# Redesigning a minibinder against cytochrome c oxidase subunit 5A

A tyrosine stands out from a helix of mouse cytochrome c oxidase subunit 5A, part of the last enzyme in the mitochondrial respiratory chain. Beside it lies a small hydrophobic patch bordered by acidic side chains. This is the site for a 91-residue helical minibinder, which changes here by one or two swaps at a time. All structures and binding changes come from a model's prediction of each variant's interface, and none is measured.

Target sequence: SHGSHETDEEFDARWVTYFNKPDIDAWELRKGMNTLVGYDLVPEPKIIDAALRACRRLNDFASAVRILEVVKDKAGPHKEIYPYVIQELRPTLNELGISTPEELGLDKV

Starting binder: LRYARMRSELRRHLENVEEAAKKTTSQALLEYIKRHLKRMLSEFYDYYRENGDFRRASVVAAFYEEVIEVRSWKELVSLRRRLRAELFLNQ

A model of the two together, with the target as the first chain:
């Protein structure tokens, strides 16, 4: 659970709004991600989408890769979730020019 | 723009659900997908209400309630099929 009297839908919408702030700065991005990591859940794909777009606006691709690593870590023993999330985000990743951590390793070979 | 994007995203999500159903029976993934689907249906509900389309708003609200009751991949796939038909095939 992520808060008294807040539904999952309200939680997700609040975080999407947070990251979609047009003039979000680097401190706000990092603070939002650190706070979100503290919840015991894999973030909803729309939240991740908003966070990745914020990274793009700030030209902070290291943070974008880190966000994907966080998603992978938060899945814990449920290894099937991360690949599904990547599949859901593929159009966003392509649009924003973001490589996954796995693709970056392949690019180094 | 907004509506076309919402429809494209939901259509693609429903295709991803069908693909996932062929690969897994994971309850954790099922619950993750249900949350995502509820989020998307809420967006359609808000859109339809904002535009005065209360009939379609009521239809998606009914689907939203059905998603809550889904307990298996079979039920999710069945719901996916009916939702796809309602929003993309039956205008």
């Amino acid at each position: 659970s992520h808060g008294s009297h807040e539904t999952d839908e309200e939680f997700d919408a609040r975080w999407v709004t947070y990251f979609n702030k047009p003039d979000i700065d680097a401190w706000e991005l990092r603070k939002g991600m650190n706070t979100l990591v503290g919840y015991d859940l894999v973030p909803e794909p729309k939240i991740i989408d908003a966070a990745l777009r914020a990274c793009r606006r700030l030209n902070d691709f290291a943070s974008a890769v880190r966000i994907l690593e966080v998603v992978k870590d938060k899945a814990g023993p449920h290894k099937e979730i991360y690949p599904y999330v990547i599949q859901e985000l593929r159009p966003t990743l392509n649009e924003l020019g973001i490589s996954t951590p796995e693709e970056l390793g392949l690019d180094k070979v | 723009l907004r509506y076309a994007r919402m429809r494209s995203e939901l259509r693609r999500h429903l295709e991803n659900v069908e693909e996932a159903a062929k690969k897994t029976t994971s309850q954790a993934l099922l619950e993750y997908i249900k949350r995502h689907l509820k989020r998307m249906l809420s967006e359609f509900y808000d859109y339809y209400r904002e535009n005065g389309d209360f009939r379609r708003a009521s239809v998606v609200a009914a689907f939203y309630e059905e998603v809550i009751e889904v307990r298996s991949w079979k039920e999710l796939v069945s719901l996916r099929r009916r939702l796809r038909a309602e929003l993309f095939l039956n205008q």

The tyrosine is target Y84, and binder residues A20, L29, Y32 and I33 surround it. Binder Y32 also covers the patch formed by target V42, P43, P45, I81 and V85. The binder's first helix supplies hydrogen bonds to target Y84, Q87 and E88, while R35 on its second helix forms salt bridges with target D8 and D12.

Each candidate is built from the parent, the best binder so far.

## S58R

Replacing serine with arginine in the binder's third helix leaves predicted binding about the same. Neither side chain holds a steady contact with the target, so the added charge apparently has nothing to act on. The starting design remains the parent.

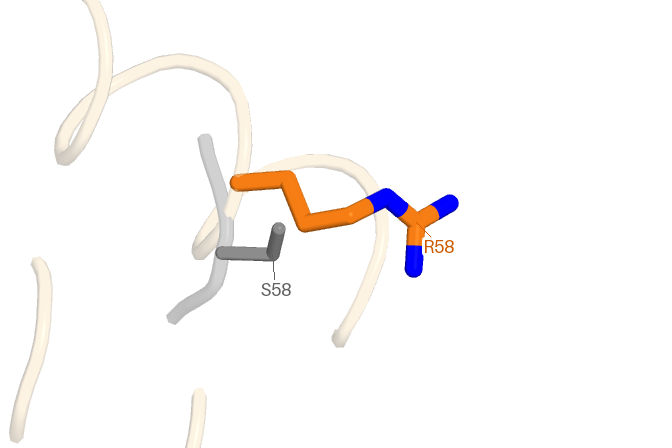
S58R, with the old side chain in gray and the new in orange; target residues, blue in the close-ups, are too distant to appear here. Only one of the repeated predictions is pictured each time, with dashes for its possible hydrogen bonds; the discussion ignores those that don't recur across predictions.

## I33W and H36N

This pair of second-helix swaps is predicted to destabilize the complex severely. In the parent, I33 rests against target Y84, and H36 hydrogen bonds to target E44 and E88. The candidate cannot be placed reliably on the target, so its contacts are unknown. Tryptophan may be too bulky beside Y84, but the asparagine could also be responsible. Both are dropped.

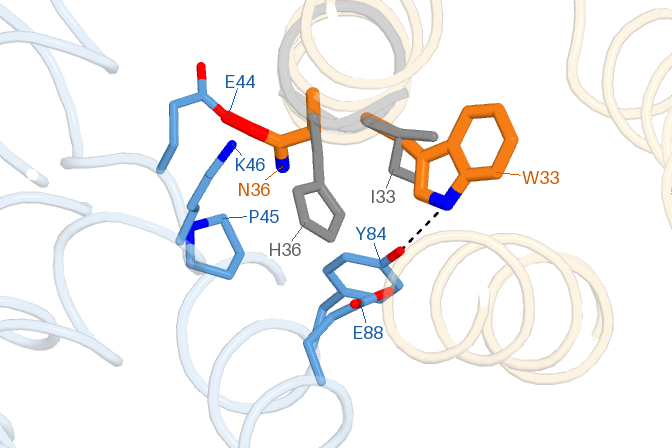
I33W and H36N beside target E44, P45, K46, Y84 and E88.

## A28Y

A tyrosine at the start of the second helix comes out slightly behind in the prediction. The alanine touches target H78, and the larger ring reaches target I81 as well. Meanwhile, binder Y64 loses its hold on target E9, which may offset the local gain. Alanine stays.

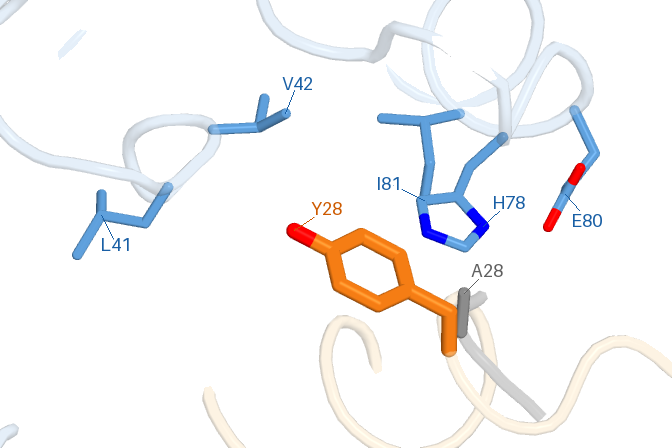
A28Y with target L41, V42, H78, E80 and I81.

## H13F

Phenylalanine in place of this first-helix histidine makes little difference to the prediction. H13 hydrogen bonds to target Y84 and E88, whereas the nonpolar ring only grazes them. Those bonds therefore seem dispensable, at least when another aromatic ring takes the position. The parent keeps its histidine.

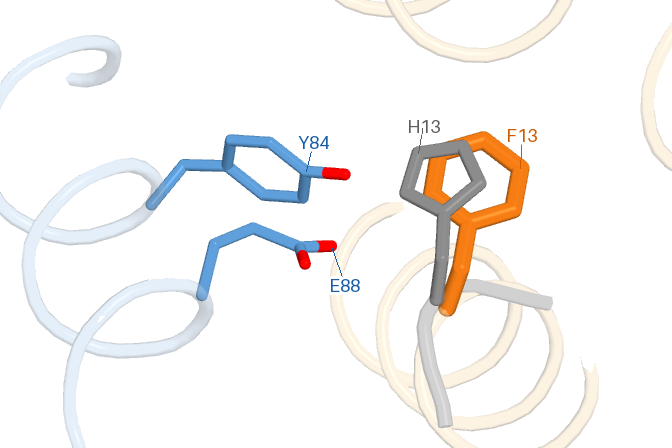
H13F next to target Y84 and E88.

## H13I and Y64F

With isoleucine at 13 and phenylalanine at 64, the candidate is predicted to bind far worse. Isoleucine cannot make the histidine's hydrogen bonds to target Y84 and E88, and phenylalanine lacks the hydroxyl that third-helix Y64 offers to target E9. No trustworthy arrangement of the complex emerges, and this candidate cannot separate the two effects. It is set aside.

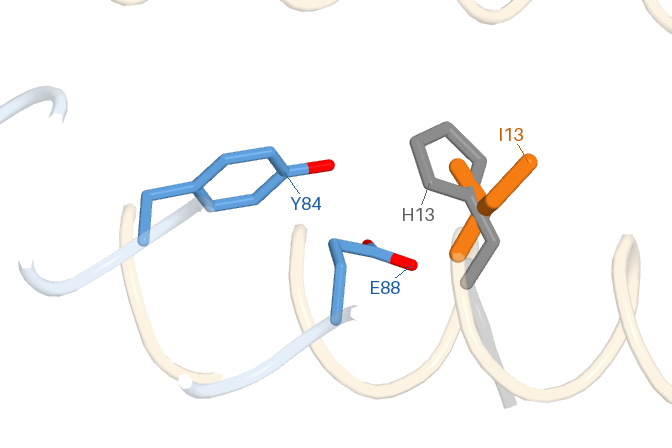
The H13I swap of this pair, with target Y84 and E88.

## N16H

Histidine at position 16 of the first helix is computed to be roughly neutral. Like the asparagine, it hydrogen bonds to target Q87 and E88, and its ring also leans on target Y84. Binder R12 and E19 lose hydrogen bonds to the same target helix, so gains and losses may cancel. N16 is retained.

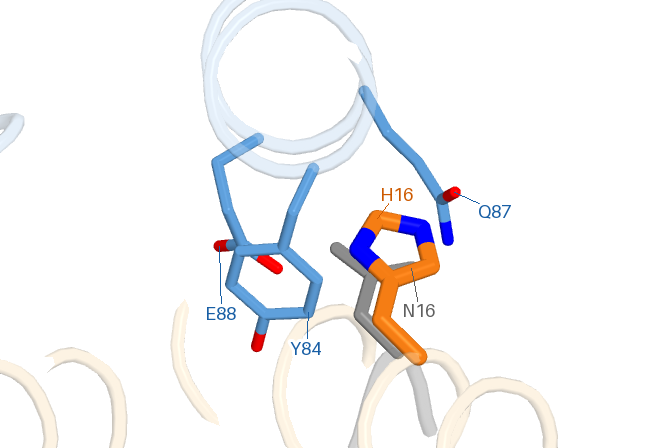
N16H facing target Y84, Q87 and E88.

## R12F and R35H

Exchanging these two arginines for rings leaves the prediction level with the parent. F12 still lies against target E88 and P91, without the arginine's hydrogen bonds to the target backbone. H35 replaces the salt bridges to target D8 and D12 with hydrogen bonds, and binder K38 picks up a salt bridge to D8. The acidic patch thus keeps polar partners, which may explain the tolerance. Neither swap is adopted.

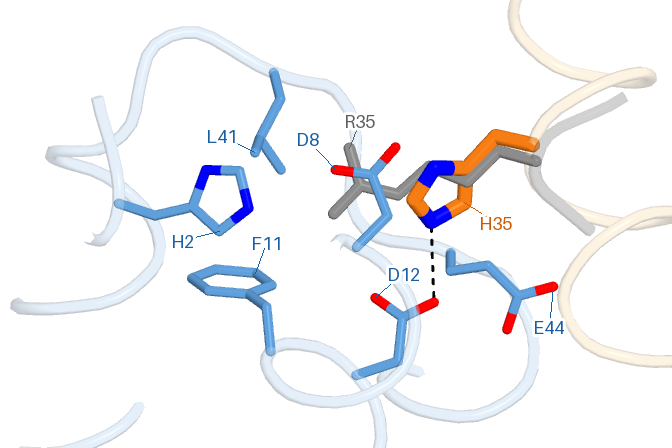
The R35H swap of this pair, among target residues including D8, D12 and E44.

## Y32H and R35K

Together, these second-helix swaps are computed to be highly unfavorable. The parent's Y32 spans the hydrophobic patch and hydrogen bonds to the backbone of target P43, a role that a smaller, more polar histidine would probably fill poorly. Lysine keeps the charge of R35 but lacks its broad hydrogen-bonding tip. With no dependable model of the complex, either could be at fault, and the parent stands.

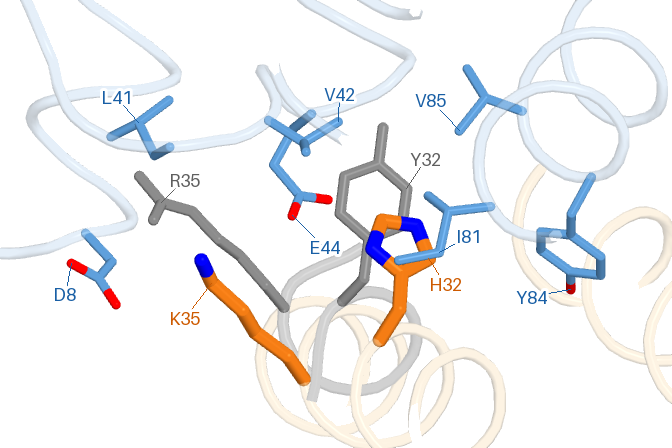
Y32H and R35K with target D8, L41, V42, E44, I81, Y84 and V85.

## K38R

Changing lysine to arginine farther along the second helix is predicted to stabilize the complex. The lysine hardly reaches target E9, while the arginine forms a salt bridge with it. Since the charge is unchanged, the benefit likely comes from arginine's longer reach and its flat guanidinium group, which pairs well with a carboxylate. This candidate becomes the parent.

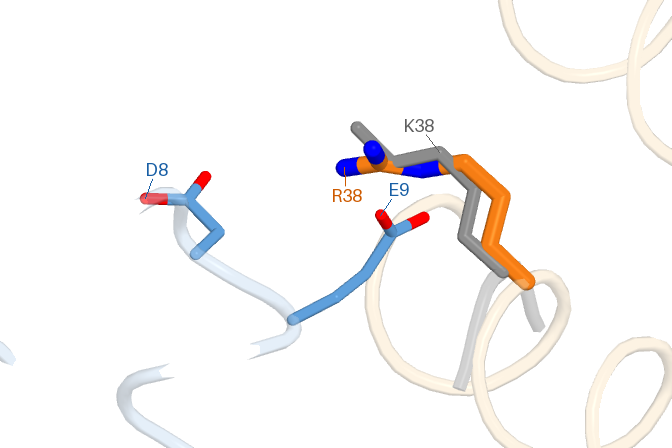
K38R near target D8 and E9.

## T25D

An aspartate in the loop between the first two helices has no appreciable effect on predicted binding. Like the threonine it replaces, it makes no lasting contact with the target. The parent continues with K38R alone.

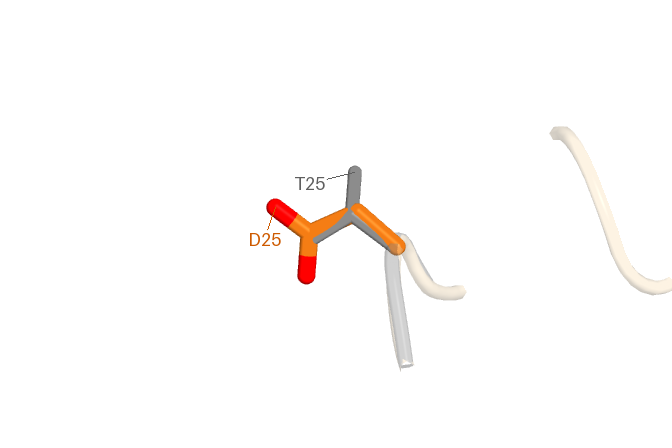
T25D, with no target residue near enough to show.

## R12Y

Tyrosine at position 12 of the first helix ties with the parent in the prediction. It preserves the arginine's hydrogen bond to the backbone of target Q87 and its contact with target P91, and also touches target E88. Elsewhere, binder R39 gains salt bridges to target D8 and D12, while binder E9 loses its bridge to target K46. The reshuffle brings no net benefit, so R12 stays.

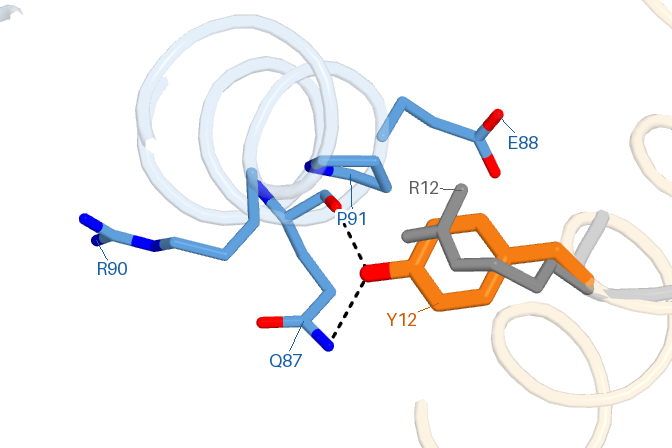
R12Y alongside target Q87, E88, R90 and P91.

## R35Y

Tyrosine at position 35 comes out far behind in the prediction. The parent's arginine pairs with target D8 and D12, and the candidate has no reliably modelled binding position. Lost charge may be only part of the reason, since histidine is tolerated here alongside R12F. Tyrosine's larger, less polar ring probably also fits badly against the aspartates. The swap is discarded.

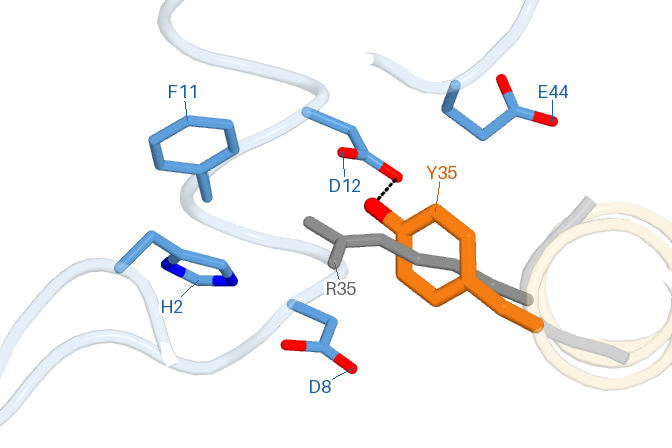
R35Y with target H2, D8, F11, D12 and E44.

## H36S and Y64F

The candidate with serine at 36 and phenylalanine at 64 is predicted to bind better. Serine keeps a hydrogen bond to target E44 but gives up the histidine's contacts with target P45 and E88. F64 still rests against target E9, now without a hydrogen bond.

Binder R39, a helical turn from the serine, gains a salt bridge to target E44. The smaller side chain may make room for it, although neither swap is tested alone. Both join K38R in the new parent.

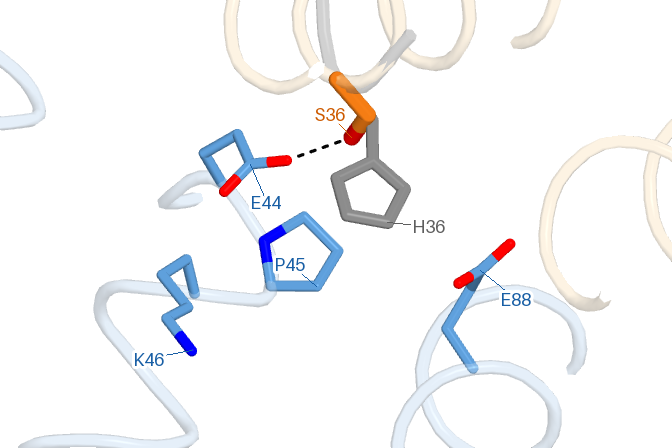
The H36S swap of this pair, with target E44, P45, K46 and E88.

## H13N

Asparagine at position 13 is computed to be unfavorable. It hydrogen bonds to target Y84 and E88 just as histidine does, so those bonds do not explain the difference. Binder A20 loses touch with Y84, and binder R12 loses a hydrogen bond to the backbone of E88. Perhaps a ring at 13 helps seat the first helix, which would fit the neutral result for phenylalanine. H13 remains.

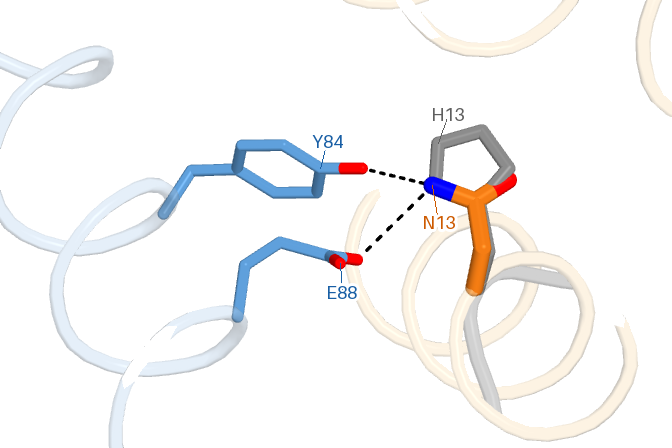
H13N beside target Y84 and E88.

## H13I and V60T

This combination is predicted to destabilize the complex. Isoleucine only brushes target Y84 and E88, the histidine's hydrogen-bond partners, and binder A20 again slips away from Y84. Position 60, in the third helix, has no stable target contact as valine or threonine. That points toward H13I, though V60T could affect the binder's own fold. Neither is carried forward.

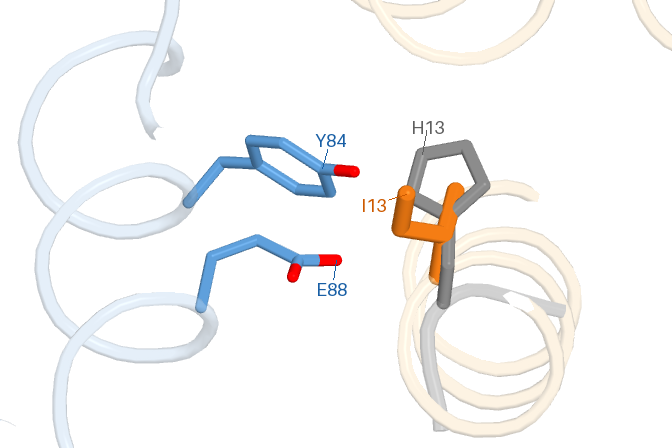
H13I, from the pair with V60T, near target Y84 and E88.

## E65Q

Glutamine in place of this third-helix glutamate comes out slightly ahead in the prediction. Neither residue engages the target steadily, so the contacts offer no explanation. Removing a negative charge might ease long-range repulsion from the acidic site, but that is conjecture. The swap enters the parent.

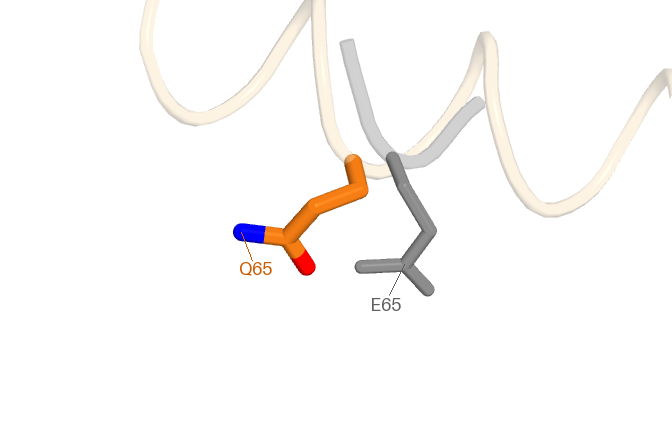
E65Q, with no target residue within drawing distance.

## R5L

Leucine near the start of the first helix leaves predicted binding essentially unchanged. The arginine sits close to the similarly charged target K46, while leucine makes no consistent target contact. Any relief may be cancelled by binder R39, which now brings its own charge near K46. The parent keeps R5.

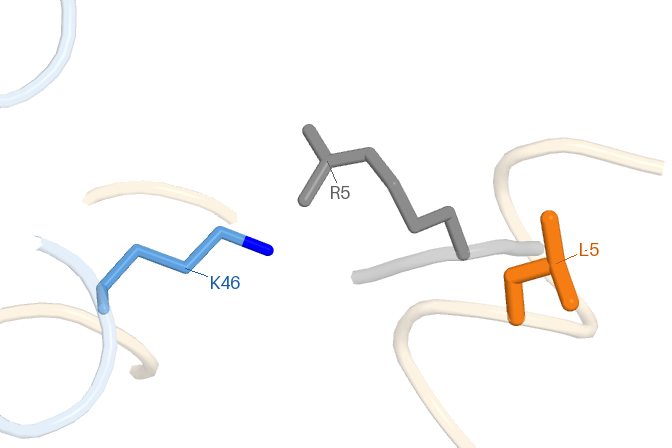
R5L and target K46.

## Y3E and H13I

With these two first-helix swaps, the candidate is predicted to bind worse. Position 3 has no regular contact with the target before or after. I13 touches target E88 but lacks the histidine's hydrogen bonds, binder A20 leaves target Y84, and binder R39 loses its salt bridge to target E44. Every pair containing H13I falls behind, making it the likely cause, though it is never isolated. The parent is unchanged.

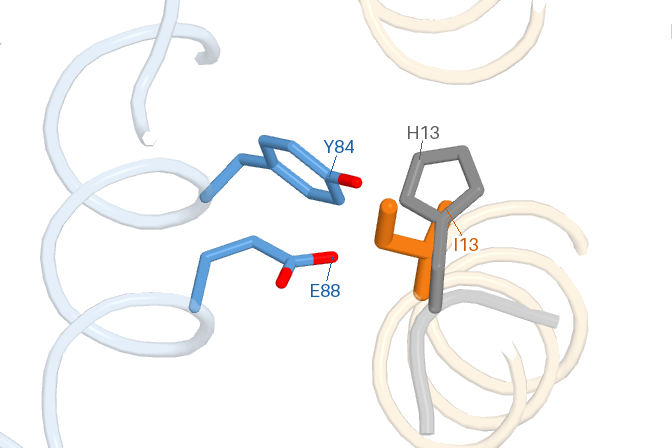
H13I, from the pair with Y3E, beside target Y84 and E88.

## The resulting design

The best design carries H36S, K38R, Y64F and E65Q. It is predicted to bind far better than the starting binder, with moderate confidence in the modelled interface.

Final binder: LRYARMRSELRRHLENVEEAAKKTTSQALLEYIKRSLRRMLSEFYDYYRENGDFRRASVVAAFFQEVIEVRSWKELVSLRRRLRAELFLNQ

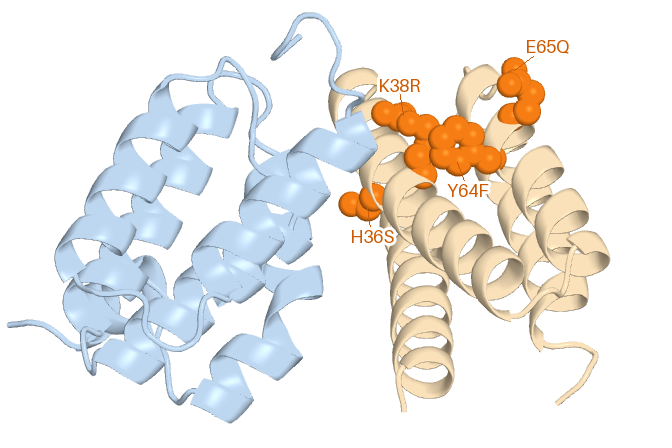
The whole final complex, with the target in pale blue, the binder in pale orange and the side chains changed by H36S, K38R, Y64F and E65Q as orange spheres.

## What this target wants from a binder

The predictions favor keeping a close-fitting hydrophobic center: binder A20, L29 and I33 around target Y84, with binder Y32 across the neighboring patch. Along the first helix they favor a ring at 13, histidine or phenylalanine, over asparagine or isoleucine. At 16, either asparagine or histidine serves as a hydrogen-bond partner for target Q87 and E88.

At the acidic border, they favor arginines that reach a carboxylate: binder R35 for target D8 and D12, binder R38 for target D8 and E9, and binder R39 for target E44. A small, polar serine at 36 is favorable in combination with phenylalanine at 64, and neutral glutamine at 65 adds a little. The charge changes tried at binder positions 5, 12, 25 and 58 make little difference.

The predictions argue most directly against tyrosine at 35 and asparagine at 13, and mildly against tyrosine at 28. They also strongly disfavor I33W with H36N, Y32H with R35K, and H13I with Y64F. Each of those pairs alters a residue that meets target Y84, whereas the predicted gains come from swaps outside that center.